Interviewer: The target is a TlpA disulfide reductase family protein from Endozoicomonas, with this sequence: MTDTQGKGVFLKDDKGRWTVINIWAQWCGPCREEIPELNALASDGKIRILGYDFDDSQGKELIKKARNMGIRFPVVTQSPMVLLETRDPQVLPATMIVNPKGKLIEVLYGPQTKESLEDSVRVLMNKVDENG

The starting design is a 70-residue minibinder: PLRQYSREEARALLRRFGVDVLTVRIGGDEYDPASAQELDPDPDGRPVYSLFYARRDDPDVIVETAFRPR

Here is the predicted structure of the unmutated complex.
Amino acid sequence: MTDTQGKGVFLKDDKGRWTVINIWAQWCGPCREEIPELNALASDGKIRILGYDFDDSQGKELIKKARNMGIRFPVVTQSPMVLLETRDPQVLPATMIVNPKGKLIEVLYGPQTKESLEDSVRVLMNKVDENG
Amino acid sequence: PLRQYSREEARALLRRFGVDVLTVRIGGDEYDPASAQELDPDPDGRPVYSLFYARRDDPDVIVETAFRPR
Repeated sequence: MTDTQGKGVFLKDDKGRWTVINIWAQWCGPCREEIPELNALASDGKIRILGYDFDDSQGKELIKKARNMGIRFPVVTQSPMVLLETRDPQVLPATMIVNPKGKLIEVLYGPQTKESLEDSVRVLMNKVDENG
Repeated sequence: PLRQYSREEARALLRRFGVDVLTVRIGGDEYDPASAQELDPDPDGRPVYSLFYARRDDPDVIVETAFRPR
């Protein structure tokens, strides 16, 4: 995938970070409400945060929408649902949790907080360790 | 909002549009459908629906999702 600046983005993370992918749209009020929490989580640098416009806007339109939403984390320009071979979310916001190997582990629906996502990732990390 | 939906009407709306998301989970809290609204169309003219979910152990706590049917 690429972000809005043309930088290559891979779901597999060589730094061993888990990735949270935020699926949003400009018409989605609760998406806008959760963005500050995602910005705060992104600024910690421990969990990688990526955004994707559900309406698949591109170029200057996408950049303007992301700015208007207050997004301060990278926004990718190709559908992560296509790359992860999963269906489109039926409601927004949708949060896709991807492990460091680039595998989709869980999809959450509804507005999340910094704490709820930290807890979700922690639980999934322990679950993966228990299973091997 | 163009129309308000009760709990039972919101569940029927979800079924009508084939929405399988019947429970929202945020951290350790689970939320069940409580109501919905049909909002004024965005510039594209398509309606947007807000879905409201009440926390199981404190129904005064409400969270929202949104969808736009195809």

Where does it sit?

Designer: Mostly against the target's loops around W27 to P30, Q90 to L92, and G110 to Q112, plus the adjoining Y109. On the binder's fourth strand, A66 pairs its backbone with that of target L92. Every structure and binding effect here is computed, a judgment from a modelled interface rather than a measurement.

Interviewer: What does R25L+I26M+T65F+A66R do?

Designer: It is predicted to be strongly deleterious. On the binder's first strand, L25 loses the salt bridge to target E106 and the backbone hydrogen bond to Q112. Binder F65 and R66 add contacts, but V21 leaves target V91 and V63 leaves target P111, so the added bulk may unsettle the fit.

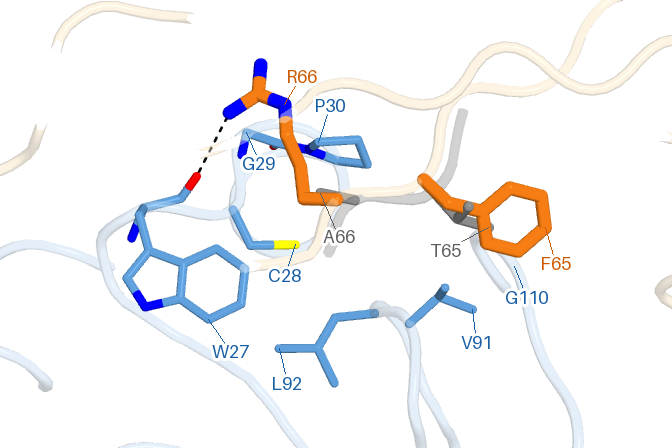
Binder A66R and T65F near target W27 to P30, V91 and L92, with old side chains gray, new ones orange and target residues blue. In every panel, a dashed line is a polar contact in that particular model; the description keeps to bonds found in a majority of the models.

Interviewer: And L51M+E64L+R68A, again from the start?

Designer: That is predicted to be deleterious. Binder L64 removes a like-charge pairing with target E33, and A68 still meets target W27. However, M51, on the third strand, loses leucine's light touch on target V91. The cost may lie there or in shortening R68.

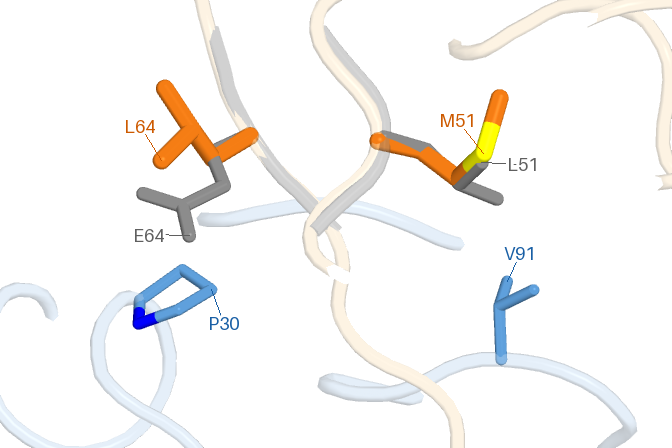
Binder E64L and L51M beside target P30 and V91.

Interviewer: What about V21Y+I26M+E64F+R68E?

Designer: The prediction is strongly deleterious, and the binder cannot be placed reliably. Its loop residue V21 normally nestles against target V91 and Y109, where tyrosine may be too large, but there are no trustworthy new contacts to confirm that.

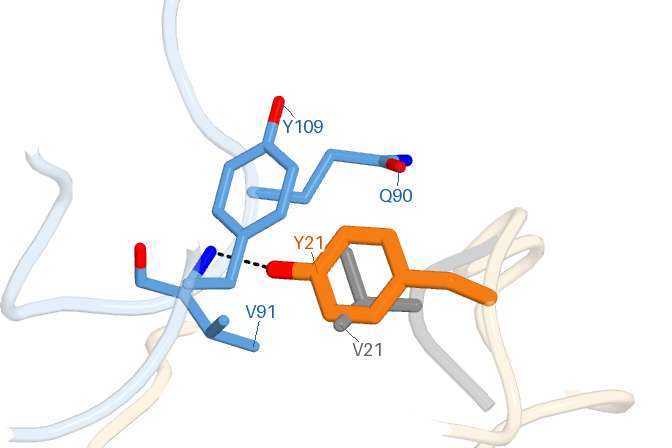
Binder V21Y with target Q90, V91 and Y109.

Interviewer: How does D20E+V63A+A66N+R68Y fare?

Designer: It too is predicted to be strongly deleterious. Binder N66 gains a hydrogen bond to the target's G29 backbone, and Y68 reaches target F54. But E20 loses the salt bridge to target R87, and both A63 and I26 fall away from target P111. Those losses may outweigh the gains.

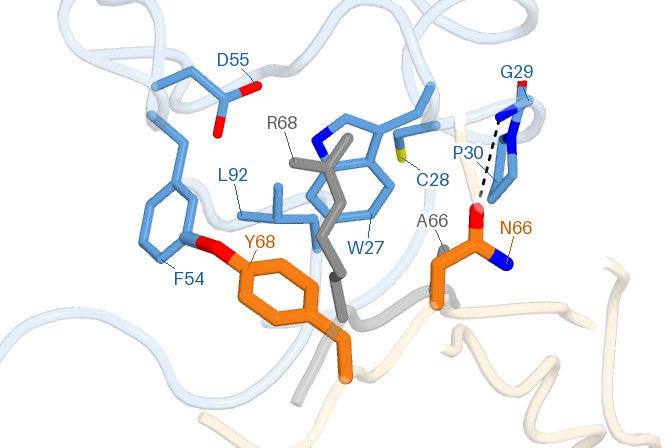
Binder A66N and R68Y near target W27, G29, F54 and D55.

Interviewer: And V19S+V24W+R25L+A66I?

Designer: Strongly deleterious, by the prediction. Binder I66 keeps alanine's contacts, while W24 spreads from target Y109 onto G110. Beside it, L25 disengages and I26 loses target P111, suggesting that the large ring displaces the binder's first strand.

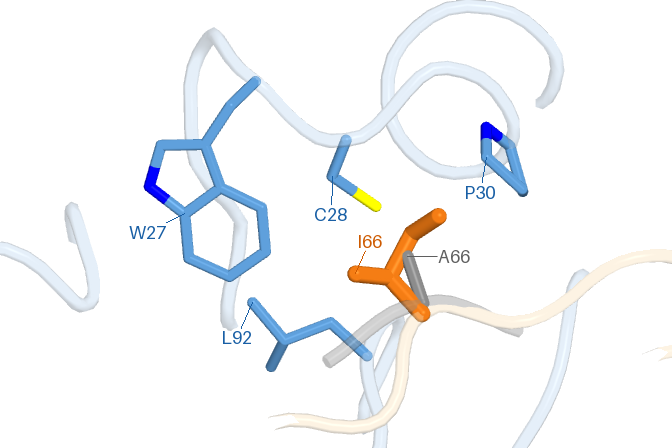
Binder A66I against target W27, C28, P30 and L92.

Interviewer: What happens with V21G+L51E+T65D+A66G?

Designer: This variant is predicted to be strongly deleterious, with no dependable docking arrangement. Binder V21, L51 and T65 all originally border target V91. Stripping a side chain and adding acids around that nonpolar residue plausibly spoils the patch, and glycines may loosen the backbone.

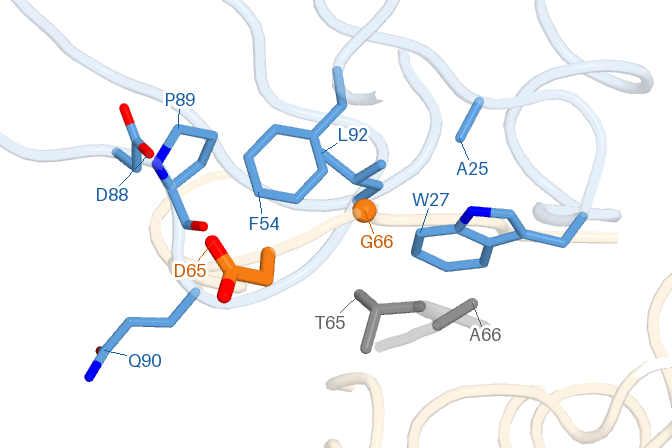
Binder T65D and A66G, laid onto the earlier design's pose, near target W27, Q90 and L92.

Interviewer: And V19I+R25M+I26V+E64D?

Designer: It is predicted to be neutral, so the starting design stays. Binder I19 lies more fully against target Q90 and V91, while the smaller V26 only grazes P111 and Q112. D64 remains near target E33. M25 gives up the salt bridge but keeps the backbone bond to target Q112, so that bridge seems dispensable.

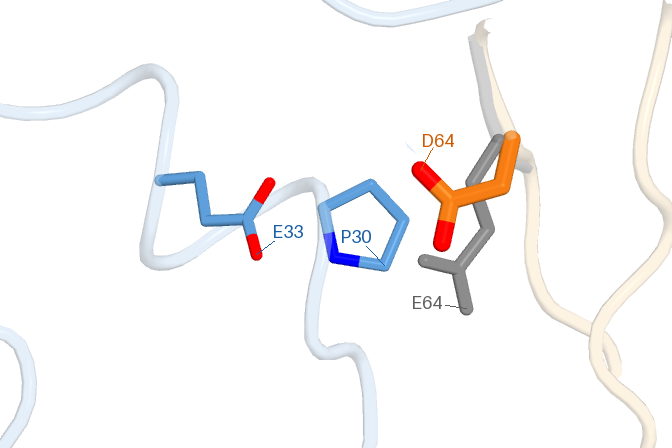
Binder E64D beside target P30 and E33.

Interviewer: What of D20Q+T65L+A66I?

Designer: Again the predicted effect is neutral. Binder L65 extends from target V91 to Y109 and G110, and I66 retains the backbone pairing. Meanwhile Q20 loses the salt bridge to target R87, and V48 leaves target W27. Extra nonpolar contact may offset these losses.

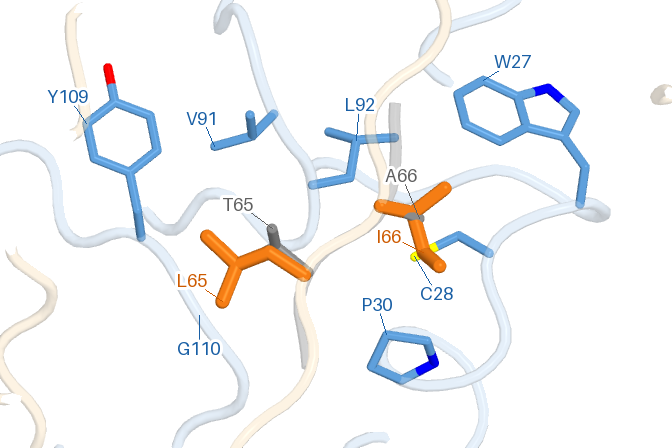
Binder A66I and T65L among target W27, P30, V91, L92 and Y109.

Interviewer: How about D20T+P33L+A66W?

Designer: It is predicted to be beneficial and becomes the best design so far. Binder T20 trades the salt bridge for an added hydrogen bond to target Q90, which suits a hydroxyl group. W66 covers target W27, C28, P30 and now G29, keeping the backbone pairing. L33 has no lasting target contact. No replacement can be credited alone.

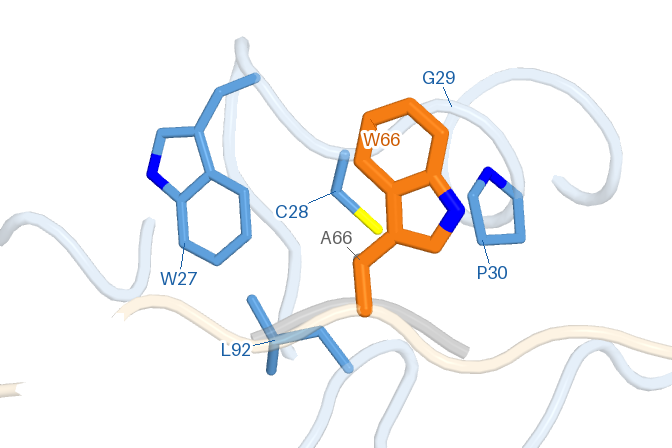
Binder A66W with target W27 to P30 and L92.

Interviewer: From that design, what does V24I+E64M+W66A do?

Designer: The prediction is neutral, so W66 stays. Binder I24 keeps target Y109, M64 keeps target P30, and A66 loses only G29. Binder V21 and D42 pick up target Q90 and W27, respectively. Tryptophan thus looks nonessential, although the other changes could be compensating.

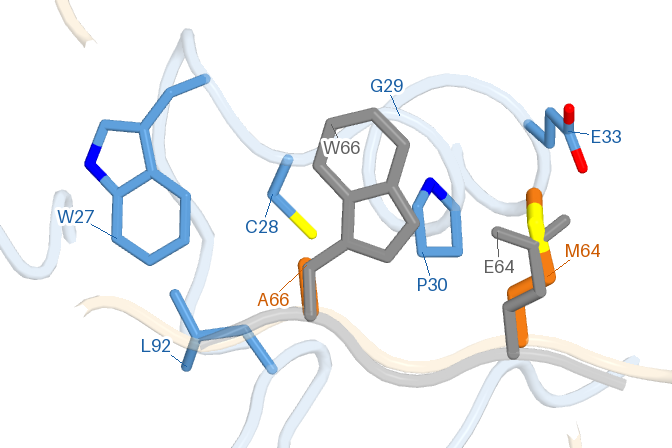
Binder W66A and E64M near target W27 to P30, E33 and L92.

Interviewer: And R25M+I26L+G28N+E64D?

Designer: That is also predicted to be neutral. Binder M25 again holds the backbone bond to target Q112 without a salt bridge. L26 keeps target Q112 but loses P111, N28 stays clear, and D64 comes near the like-charged target E33. These positions appear fairly tolerant.

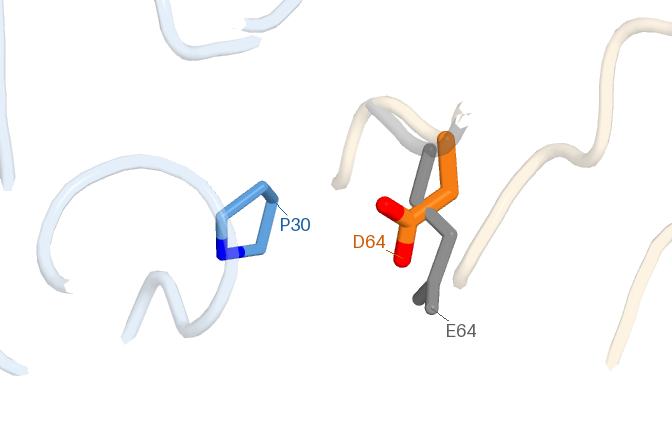
Binder E64D next to target P30.

Interviewer: What about I26M+G28D+F67L?

Designer: Neutral, as predicted for the previous variant. Binder M26 keeps target P111 but drops Q112, and D28 finds no partner. L67 still rests on target V91, suggesting that a nonpolar side chain can serve without a ring. Binder R70 also gains a salt bridge to target D88.

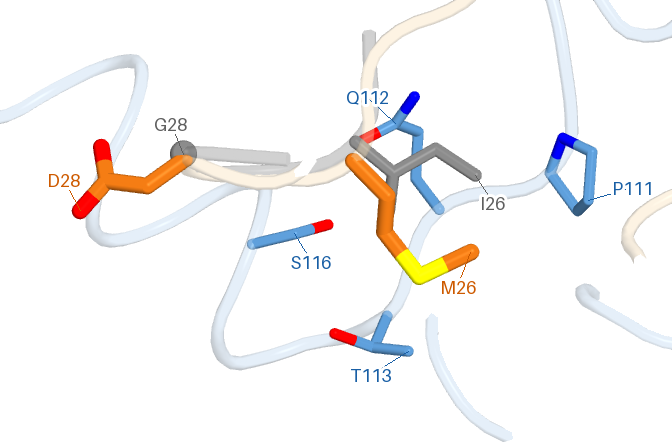
Binder I26M and G28D near target P111, Q112, T113 and S116.

Interviewer: And V19F+R25D+G28Y+R68K?

Designer: This one is predicted to be strongly deleterious. Binder F19 settles against target Q90 and V91, and Y28 reaches target D119 and V123. But D25 loses its bridge to target E106, and K68 loses the bridge that R68 makes to target D55 in the best design so far. Since methionine is tolerated at 25, reversing that charge may cost more than removing it.

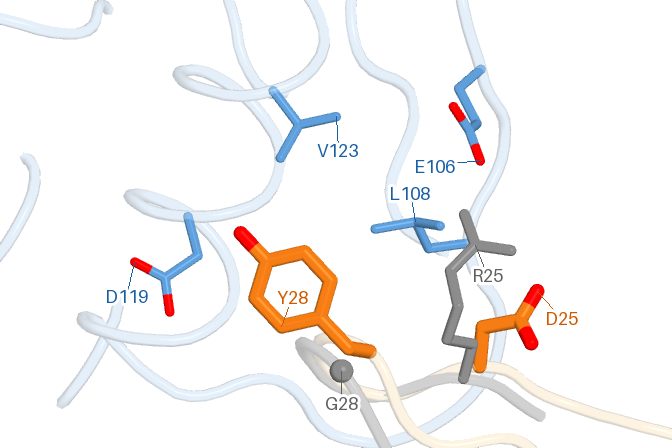
Binder R25D and G28Y with target E106, L108, D119 and V123.

Interviewer: How does G18P+V63Q+E64G compare?

Designer: It is predicted to be neutral. Binder P18 lacks the backbone bond to target Q90, Q63 only brushes target P111, and G64 has just faint contact around target P30. Either these interactions matter little, or new ones, binder V21 with Q90 and D42 with W27, make up for them.

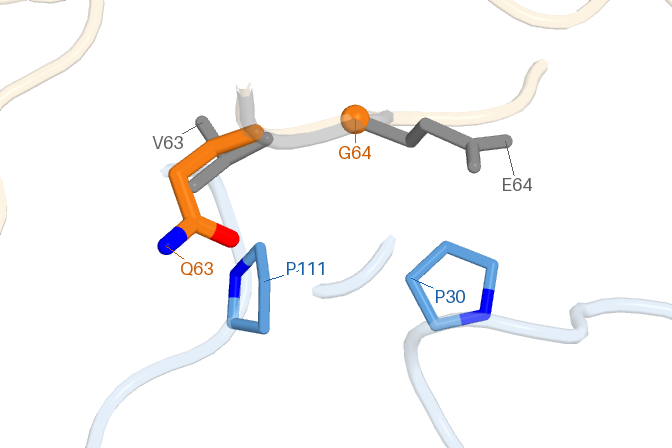
Binder E64G and V63Q beside target P30 and P111.

Interviewer: And V19Q+V24S+L51I?

Designer: The predicted effect is strongly deleterious. Binder Q19 leans on target Q90, and S24 swaps nonpolar contact with target Y109 for a hydrogen bond to its backbone. Neither Q19 nor I51 touches target V91, and V63 leaves target P111. Polar side chains probably suit this greasy surface poorly, though the change at 51 may contribute.

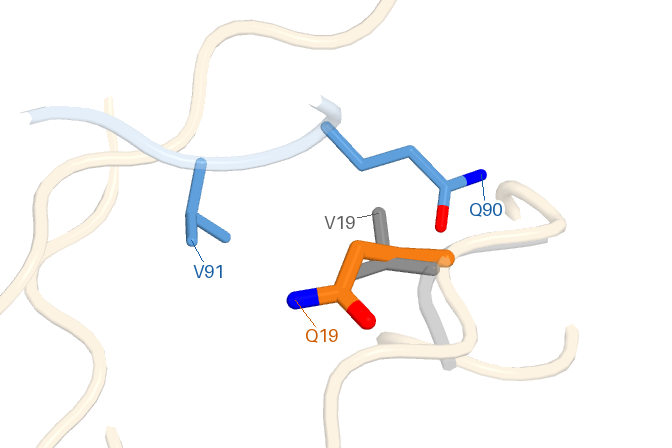
Binder V19Q by target Q90 and V91.

Interviewer: What does L51A+F67K+R68E do?

Designer: It is predicted to be strongly deleterious. Binder A51 and K67 both give up target V91, with the lysine bonding to the Q90 backbone instead. E68 hydrogen-bonds to target W27 but faces D55 with a like charge, turning attraction into likely repulsion. Binder G18 also loses its bond to target Q90.

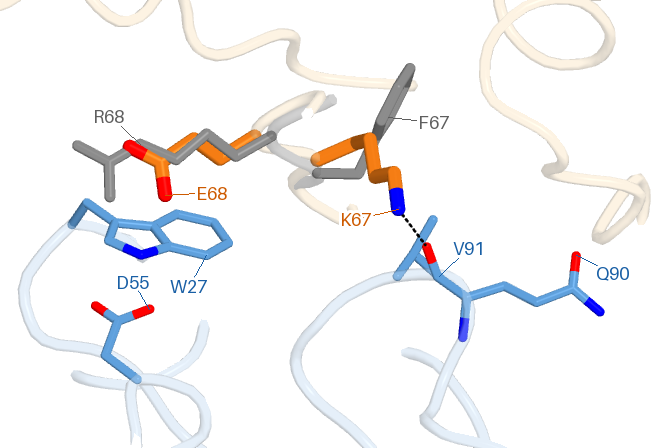
Binder F67K and R68E among target W27, D55, Q90 and V91.

Interviewer: And S6D+S35G+L39A+F52R?

Designer: This variant is predicted to be beneficial and is kept. None of these binder positions steadily touches the target, before or after. Elsewhere, binder loop residues D42 and P43 gain target W27 and Q26, respectively. The loop may be repositioned indirectly, but the contacts do not reveal which replacement is responsible.

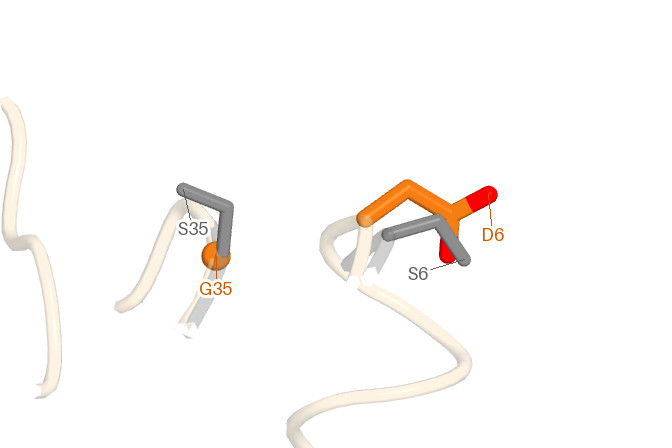
Binder S6D and S35G, with no target residue close enough to draw.

Interviewer: Which design is best overall?

Designer: The one carrying S6D+D20T+P33L+S35G+L39A+F52R+A66W. It is predicted to be far better than the start, with a confidently modelled interface: PLRQYDREEARALLRRFGVTVLTVRIGGDEYDLAGAQEADPDPDGRPVYSLRYARRDDPDVIVETWFRPR

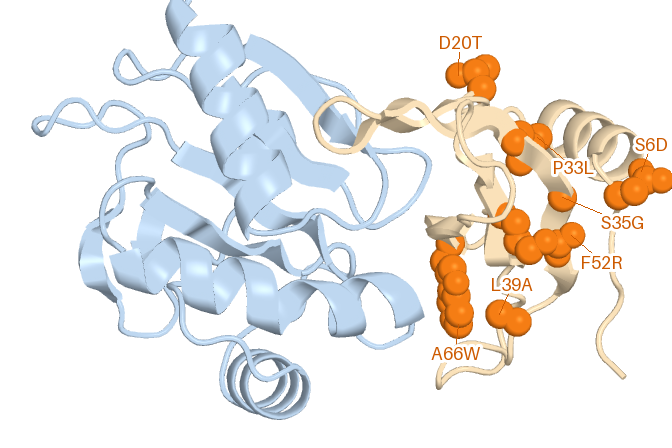
The whole final complex, with the target pale blue, the binder pale orange and side chains that differ from the start as orange spheres.

Interviewer: So what does this target want from a binder?

Designer: The replacements come in groups, so the lessons are inferences. The predictions favor a strand that pairs with the backbone of target L92 through binder position 66, where alanine, isoleucine and tryptophan all fit. They favor nonpolar cover for target V91 and Y109: valine at binder position 21, valine or isoleucine at 24, and phenylalanine or leucine at 67, with threonine or leucine at 65. Binder L51 looks worth keeping, since every variant replacing it fares worse.

Around that center, they favor binder T20 hydrogen-bonding to target Q90, the binder's D42 and P43 loop against target Q26 and W27, and binder R68 lying on W27 while bridging to D55. Binder positions 26 and 64 are more forgiving, and 25 accepts arginine or methionine, both retaining the backbone bond to target Q112. They disfavor acids at binder positions 25 and 68, large rings at 21 and 24, and charged or small polar side chains in place of the nonpolar cover.